The binder covered a largely hydrophobic surface of an mRNA interferase from Campylobacterota, running from a short helix with both polar and nonpolar side chains, across neighboring strands, to the C-terminal helix. The structures and binding outcomes described here were all predictions, with no measured affinities behind them.

Target sequence, possibly one domain of the protein: MHFNIYWANLSPVVGREQAGHRPVLVISNDIENQMDIVTVIPVTSRKTGRKVYPNEVLFTLNGKEAILLCHQVRTISKQRLDKKISLLDPKLQQKVIDVLCMRFM

Starting minibinder, 93 residues: SREERRRRLARRLFEYLESIVEELDDETGRRLFREARSGKREAWQKLFRFLMRRAQERGNREIFLGVLTFYLIIVASPSLFFEALREYLEENS

A model of the two together, with the target as the first chain:
Amino acid sequence: MHFNIYWANLSPVVGREQAGHRPVLVISNDIENQMDIVTVIPVTSRKTGRKVYPNEVLFTLNGKEAILLCHQVRTISKQRLDKKISLLDPKLQQKVIDVLCMRFM
Amino acid sequence: SREERRRRLARRLFEYLESIVEELDDETGRRLFREARSGKREAWQKLFRFLMRRAQERGNREIFLGVLTFYLIIVASPSLFFEALREYLEENS
């Protein structure tokens, strides 16, 4: 599960967080994932003209450009995870950790 | 049972935290870990920030990320974290 991308059902929470069925990257490790919750980074598609900010990571998902919204890292119920899509490329895994370092340090 | 599952999970989680403190092998980290067992949220947040900084300084991305996810649990779901802590401490009393 660690550093794999899954389909997830992101129900609306109070406010303006992203909702609906969309890909997420699981960043919590296998020990932590034995809890009923997982820590994830939401994915959005990169539309024409969409700028990629320093708190984001550009990658390719199923042949299309996509963006990891690292600033929207959050915990969700493990029950919200659906099918596994793919493992994030190891070089991008390191980049995700570096972006998270900048945010939380 | 549900209660037994929670106890086993709490044990695994806090043994994992202990292994992180041991791997970093830092006297300040060990001291903060002992102090955090008092159960105060601020003490755990202080410990987690210290461990993240130490892991970053040593280039240990896996430990950094592991501690970050604990930090996010305590920020987002503090009752879940402290229920697990209480069960862990009761097992060792």

Binder helix 4 lay along this surface, with F64, L65 and L68 against the target's C-terminal helix and T69, L72 and I73 over its strands. Binder helix 1 met target I31, Q34 and M35, while helix 3 reached target C101 and M105. Each variant was built from, and compared with, the best design so far, called the template.

## Variant 1

R49Y and F70V left the design about as likely to bind as the starting template, by the model. In helix 3, R49 had no lasting partner, whereas tyrosine rested against target F104. In helix 4, valine gave up the packing of F70 against target E32. The gain and loss may have offset each other, and neither mutation was kept.

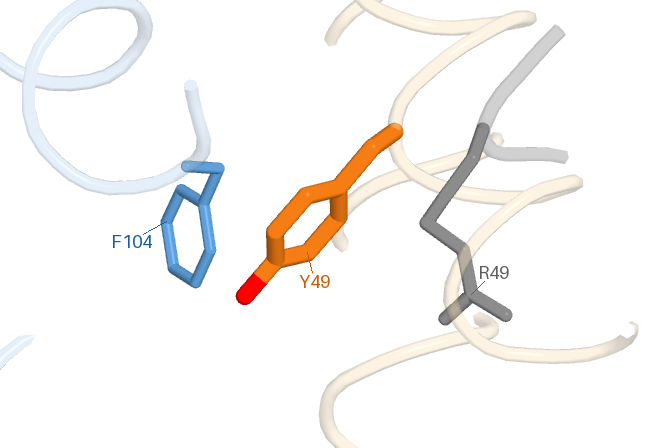
R49Y beside target F104, with the old side chain in gray, the new one in orange and the target residue in blue. Dashes in these pictures mark polar contacts in a single prediction; a bond that most other predictions lack is treated as absent in the text.

## Variant 2

With R5H, R61P, L72V and L80A, the model rated the design far less likely to bind, and the template stood. The variant could not be placed reliably. In the template, R61 lay against target I97 and formed a salt bridge with D98, L72 covered target V73 and F104, and L80 met target I37. Proline removes that charge and can distort a helix, making R61P a plausible but unproven contributor.

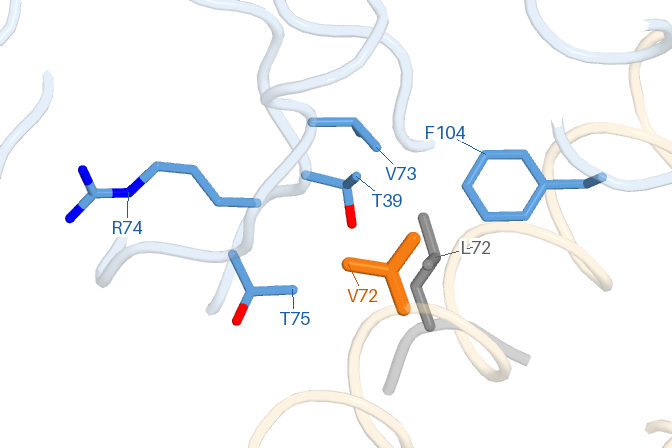
L72V with target T39, V73, R74, T75 and F104.

## Variant 3

L9N, R12I, G66T and A76E made the design more likely to bind, by the model, and it became the template. In helix 1, I12 traded arginine's hydrogen bond to target Q34 for packing against Q34 and M35, while N9 held on to target M35 but lost Q34. In helix 4, T66 hydrogen-bonded to target N29, which glycine had only grazed; E76 found no consistent partner. Nonpolar cover for the methionine and a hydroxyl for the asparagine both seemed suitable, though neither was tested alone.

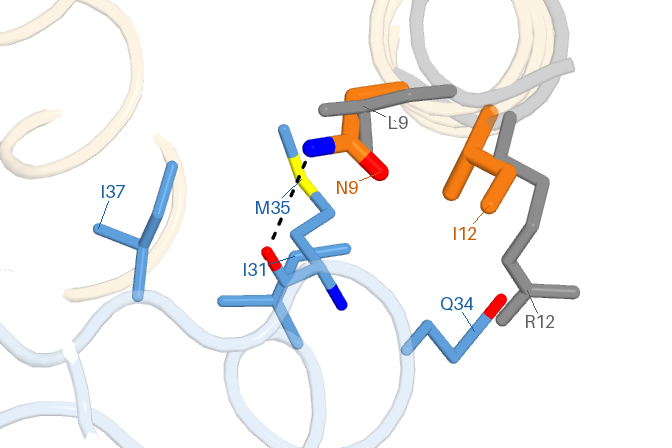
L9N and R12I with target I31, Q34, M35 and I37, the old binder superposed on the new pose.

## Variant 4

The combination L13W, F64W, L68W and T69L was far less likely to bind in the model and was dropped. No dependable pose emerged. L13 had rested on target M35, F64 on target I97, L100 and C101, and L68 on target L100 and F104. Tryptophans may have crowded these sites, and leucine could not reproduce the side-chain hydrogen bonding of T69, whose partner was target T39.

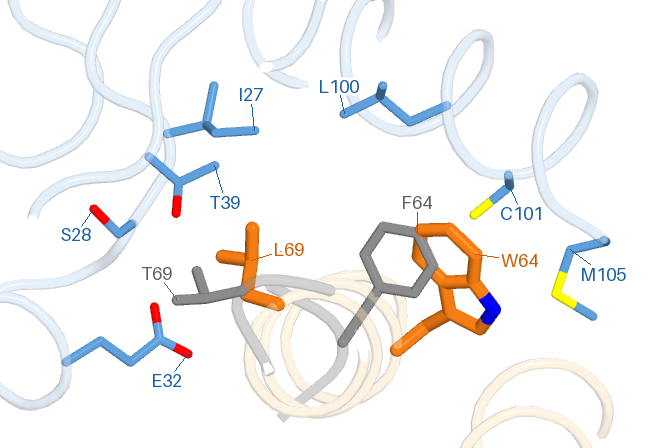
F64W and T69L amid target residues including E32, T39, L100 and C101.

## Variant 5

After L65H and S77I, the design was predicted to be much less likely to bind, so neither was retained. Its position on the target was uncertain. L65 had nestled among target F3, I27 and I97, whereas loop residue S77 only brushed target T75. A polar histidine in that hydrophobic cluster seemed the likelier cause.

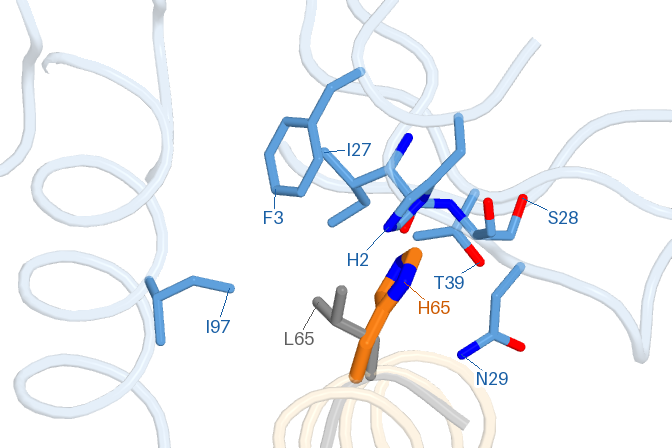
L65H near target F3, I27 and I97, the variant superposed on the template's pose.

## Variant 6

E62D with S77E was about as likely to bind as the template, by the model, and did not replace it. The backbone hydrogen bond between E62 and target N29 gave way to a glancing contact of D62 with target H2, and E77 had no stable partner. Elsewhere, T66 gained a hydrogen bond to target E32 while L65 lost target I27, perhaps an even exchange.

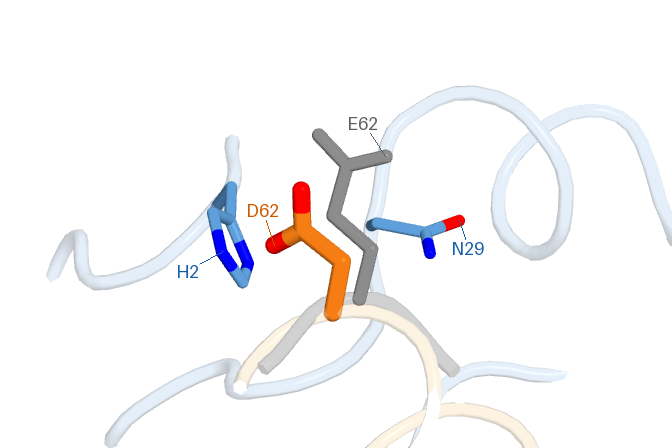
E62D with target H2 and N29.

## Variant 7

R8S, N9A, L13V and T69H gave a design the model judged less likely to bind, and it was set aside. H69 preserved the hydrogen bond to target T39 and added packing against target E32, I37 and V38. However, S8 lost arginine's salt bridge to target D36, and the shorter A9 and V13 withdrew from target M35. The losses along helix 1 may have outweighed anything histidine offered.

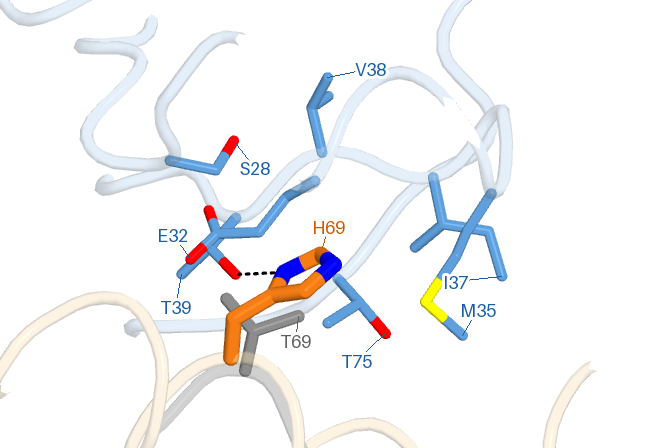
T69H among target residues including E32, I37, V38 and T39.

## Variant 8

Carrying I12Y, Q56R, F64A and E76D, the design was far less likely to bind, by the model, and was discarded. A64 scarcely reached target C101, where phenylalanine had covered I97, L100 and C101. Y12 shifted from target M35 toward I31, R56 kept glutamine's partners, and D76 gained a hydrogen bond to the backbone of target T75. Uncovering the hydrophobic face of the C-terminal helix was the most plausible cost.

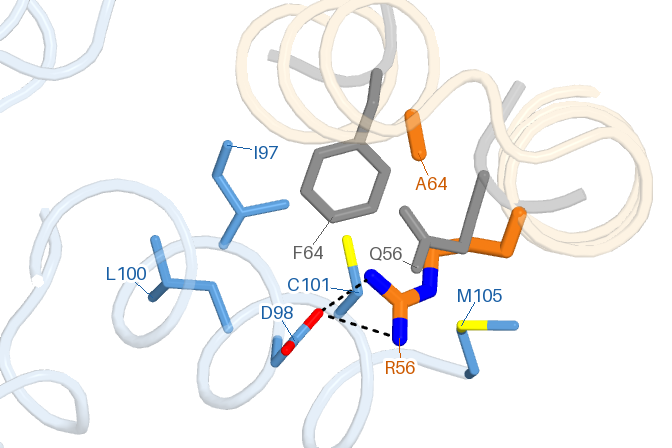
Q56R and F64A with target I97, D98, L100, C101 and M105.

## Variant 9

L13E, R61W, F70L and E76F left the design far less likely to bind in the model, and the template was unchanged. There was no trustworthy pose to inspect. Of the replaced residues, only L13 had packed firmly, against target M35; R61 merely skimmed target F3 and the C-terminal helix. A charge beside the methionine may have been unfavorable, but the contacts could not settle this.

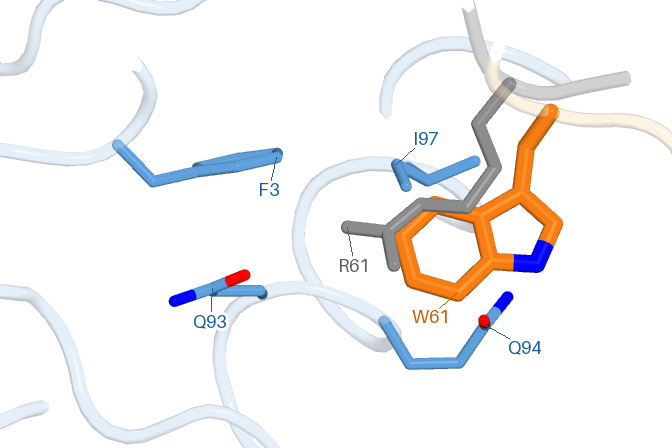
R61W with target F3, Q93, Q94 and I97.

## Variant 10

F70N and E90L produced a design more likely to bind, by the model, and both were carried forward. N70 lightly touched target E32, where this template's phenylalanine had no persistent contact. Position 90, in helix 5, had no steady target partner before or after. Target I31 passed from binder Y16 to I12, and R8 gained packing against target Q34. These small shifts did not clearly explain the improvement.

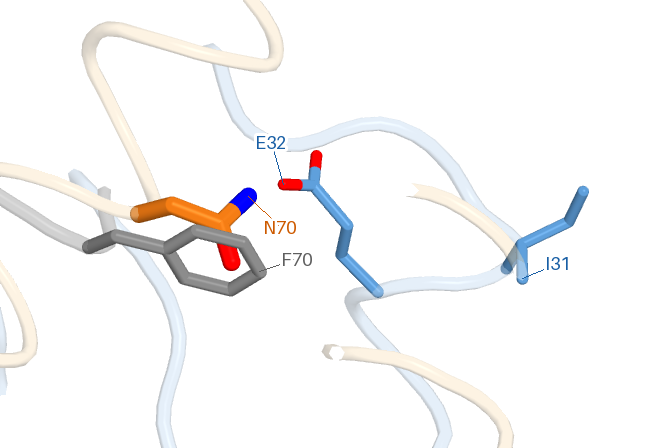
F70N with target I31 and E32.

## Variant 11

With F64A, L65F, T69V and L72Y, the model found the design less likely to bind, and none was kept. A64 surrendered packing against target L100, C101 and M105, although the larger F65 extended to L100. V69 packed in threonine's place but lacked the hydroxyl to hydrogen-bond with target E32. Y72 retained target V73 and lost F104. The added packing apparently did not make up for these losses.

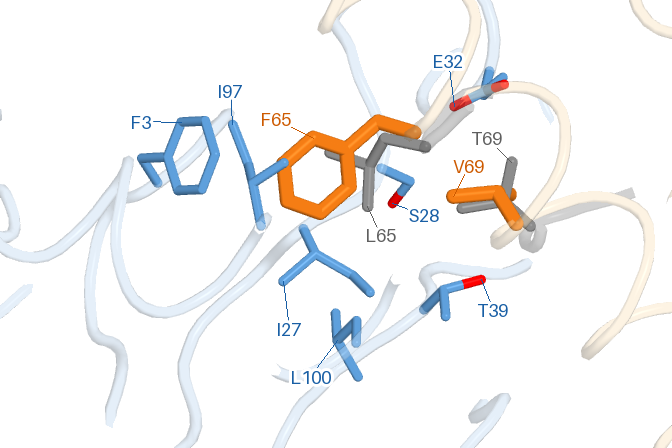
L65F and T69V near target F3, I27, E32, T39 and L100.

## Variant 12

R5Q, I12V, M52H and T66H made the design much less likely to bind, by the model, and were abandoned. Its placement was unreliable. In the template, R5 paired with target D36, I12 covered target I31, Q34 and M35, M52 grazed target M105, and T66 hydrogen-bonded to target N29. Lost charge, reduced nonpolar cover or a bulky ring beside N29 could each have contributed.

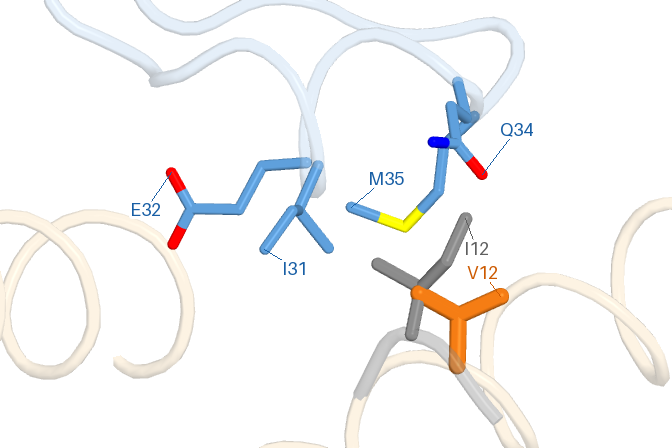
I12V with target I31, E32, Q34 and M35.

## Variant 13

The set R5Q, L13E, L65F and I73L was far less likely to bind in the model, so the template stayed. E13 exchanged leucine's packing against target M35 for a position near target E32, where the like charges probably repelled. Binder positions 5 and 8 lost their salt bridges to target D36, although R2 formed one. F65 added target H2 and L100 to leucine's partners, and L73 still met target I37.

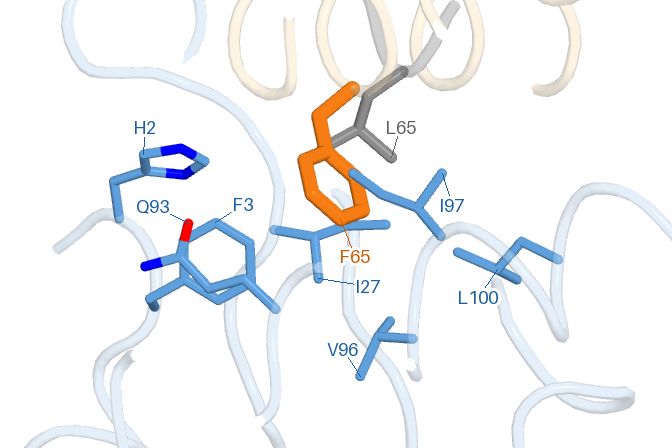
L65F among target residues including H2, F3, I27, I97 and L100.

## Variant 14

L72V and S93N yielded a design predicted to be far less likely to bind, and it was not adopted. V72 kept target V73 and picked up T39 and R74, but no longer reached F104. Binder R8 also lost its salt bridge to target D36. The binder's terminal residue 93 had no regular contact in either form, which pointed tentatively to the shorter valine fitting poorly in this template.

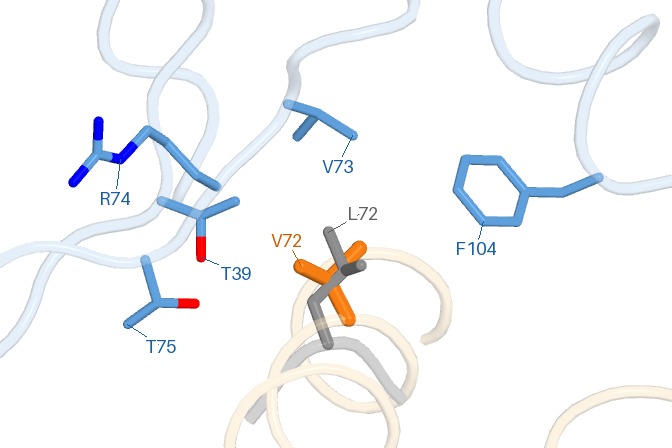
L72V beside target T39, V73, R74, T75 and F104.

## Variant 15

After R5Y, Y16F, R53K and L72F, the design was far less likely to bind, by the model, and the template remained. No convincing pose was found. Tyrosine removed the charge that had paired with target D36, and phenylalanine may have been too bulky for leucine's place against target V73 and F104. Effects at Y16, which had brushed target N29, and R53, which had lain against target M105, could not be separated.

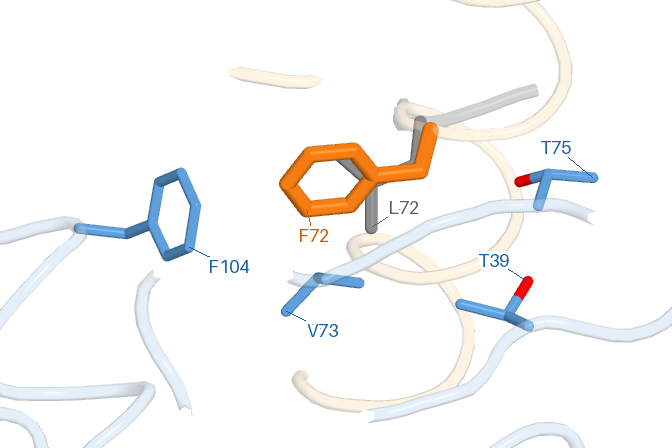
L72F with target T39, V73, T75 and F104.

## Variant 16

N70F, Y71L, L72V and I73Y made the design more likely to bind, by the model, and it became the template. The restored F70 lay against target I31, E32 and M35, where asparagine had only grazed E32. Y73 kept isoleucine's contact with target I37, adding M35 and a backbone hydrogen bond to T75. V72 met target T39 and R74 while retaining V73 and, this time, F104, which L71 also brushed. These neighbors may have repacked together, which would explain why valine was tolerated here.

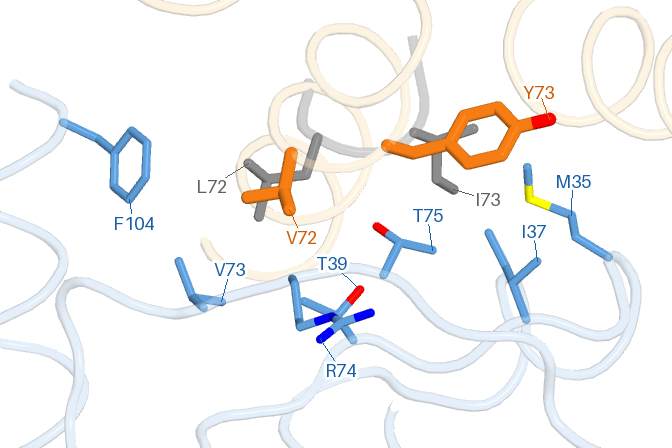
L72V and I73Y with target M35, I37, T39, V73, R74, T75 and F104.

## The resulting design

Variant 16 was the best overall and, by the model, far more likely to bind than the start, with a confidently predicted interface. It carried L9N, R12I, G66T, Y71L, L72V, I73Y, A76E and E90L, position 70 having returned to phenylalanine.

Final sequence: SREERRRRNARILFEYLESIVEELDDETGRRLFREARSGKREAWQKLFRFLMRRAQERGNREIFLTVLTFLVYIVESPSLFFEALREYLLENS

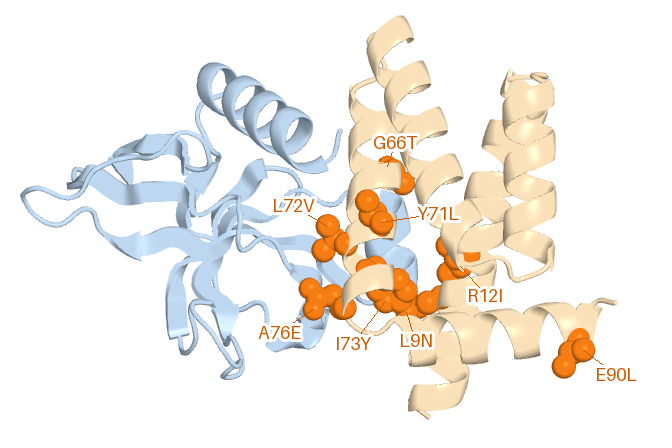
The whole final complex, with the target in pale blue, the binder in pale orange and side chains that differ from the start as orange spheres.

## What this target wanted

The predictions favored an interface carried by binder helix 4, although mutations always came in groups and individual roles remained inferences. Hydrophobic F64, L65 and L68 covered target F3 and the C-terminal helix, while the small hydroxyl side chains of T66 and T69 served target N29 and E32. Aromatic F70 and Y73, together with compact V72, covered target M35 and the strands. On helix 1, the favored pattern was nonpolar I12 and L13 near target M35, with an arginine within reach of target D36.

The predictions disfavored variants with alanine at binder position 64, tryptophans at 64 and 68, histidine at 65, proline at 61, or glutamate at 13 near target E32. Every variant that replaced L13, F64, L65 or T69 fared worse, even when the new side chain gained contacts. Positions 70 and 72 appeared to depend on context, and valine at 72 was favored only alongside changed neighbors, with its contact to target F104 intact.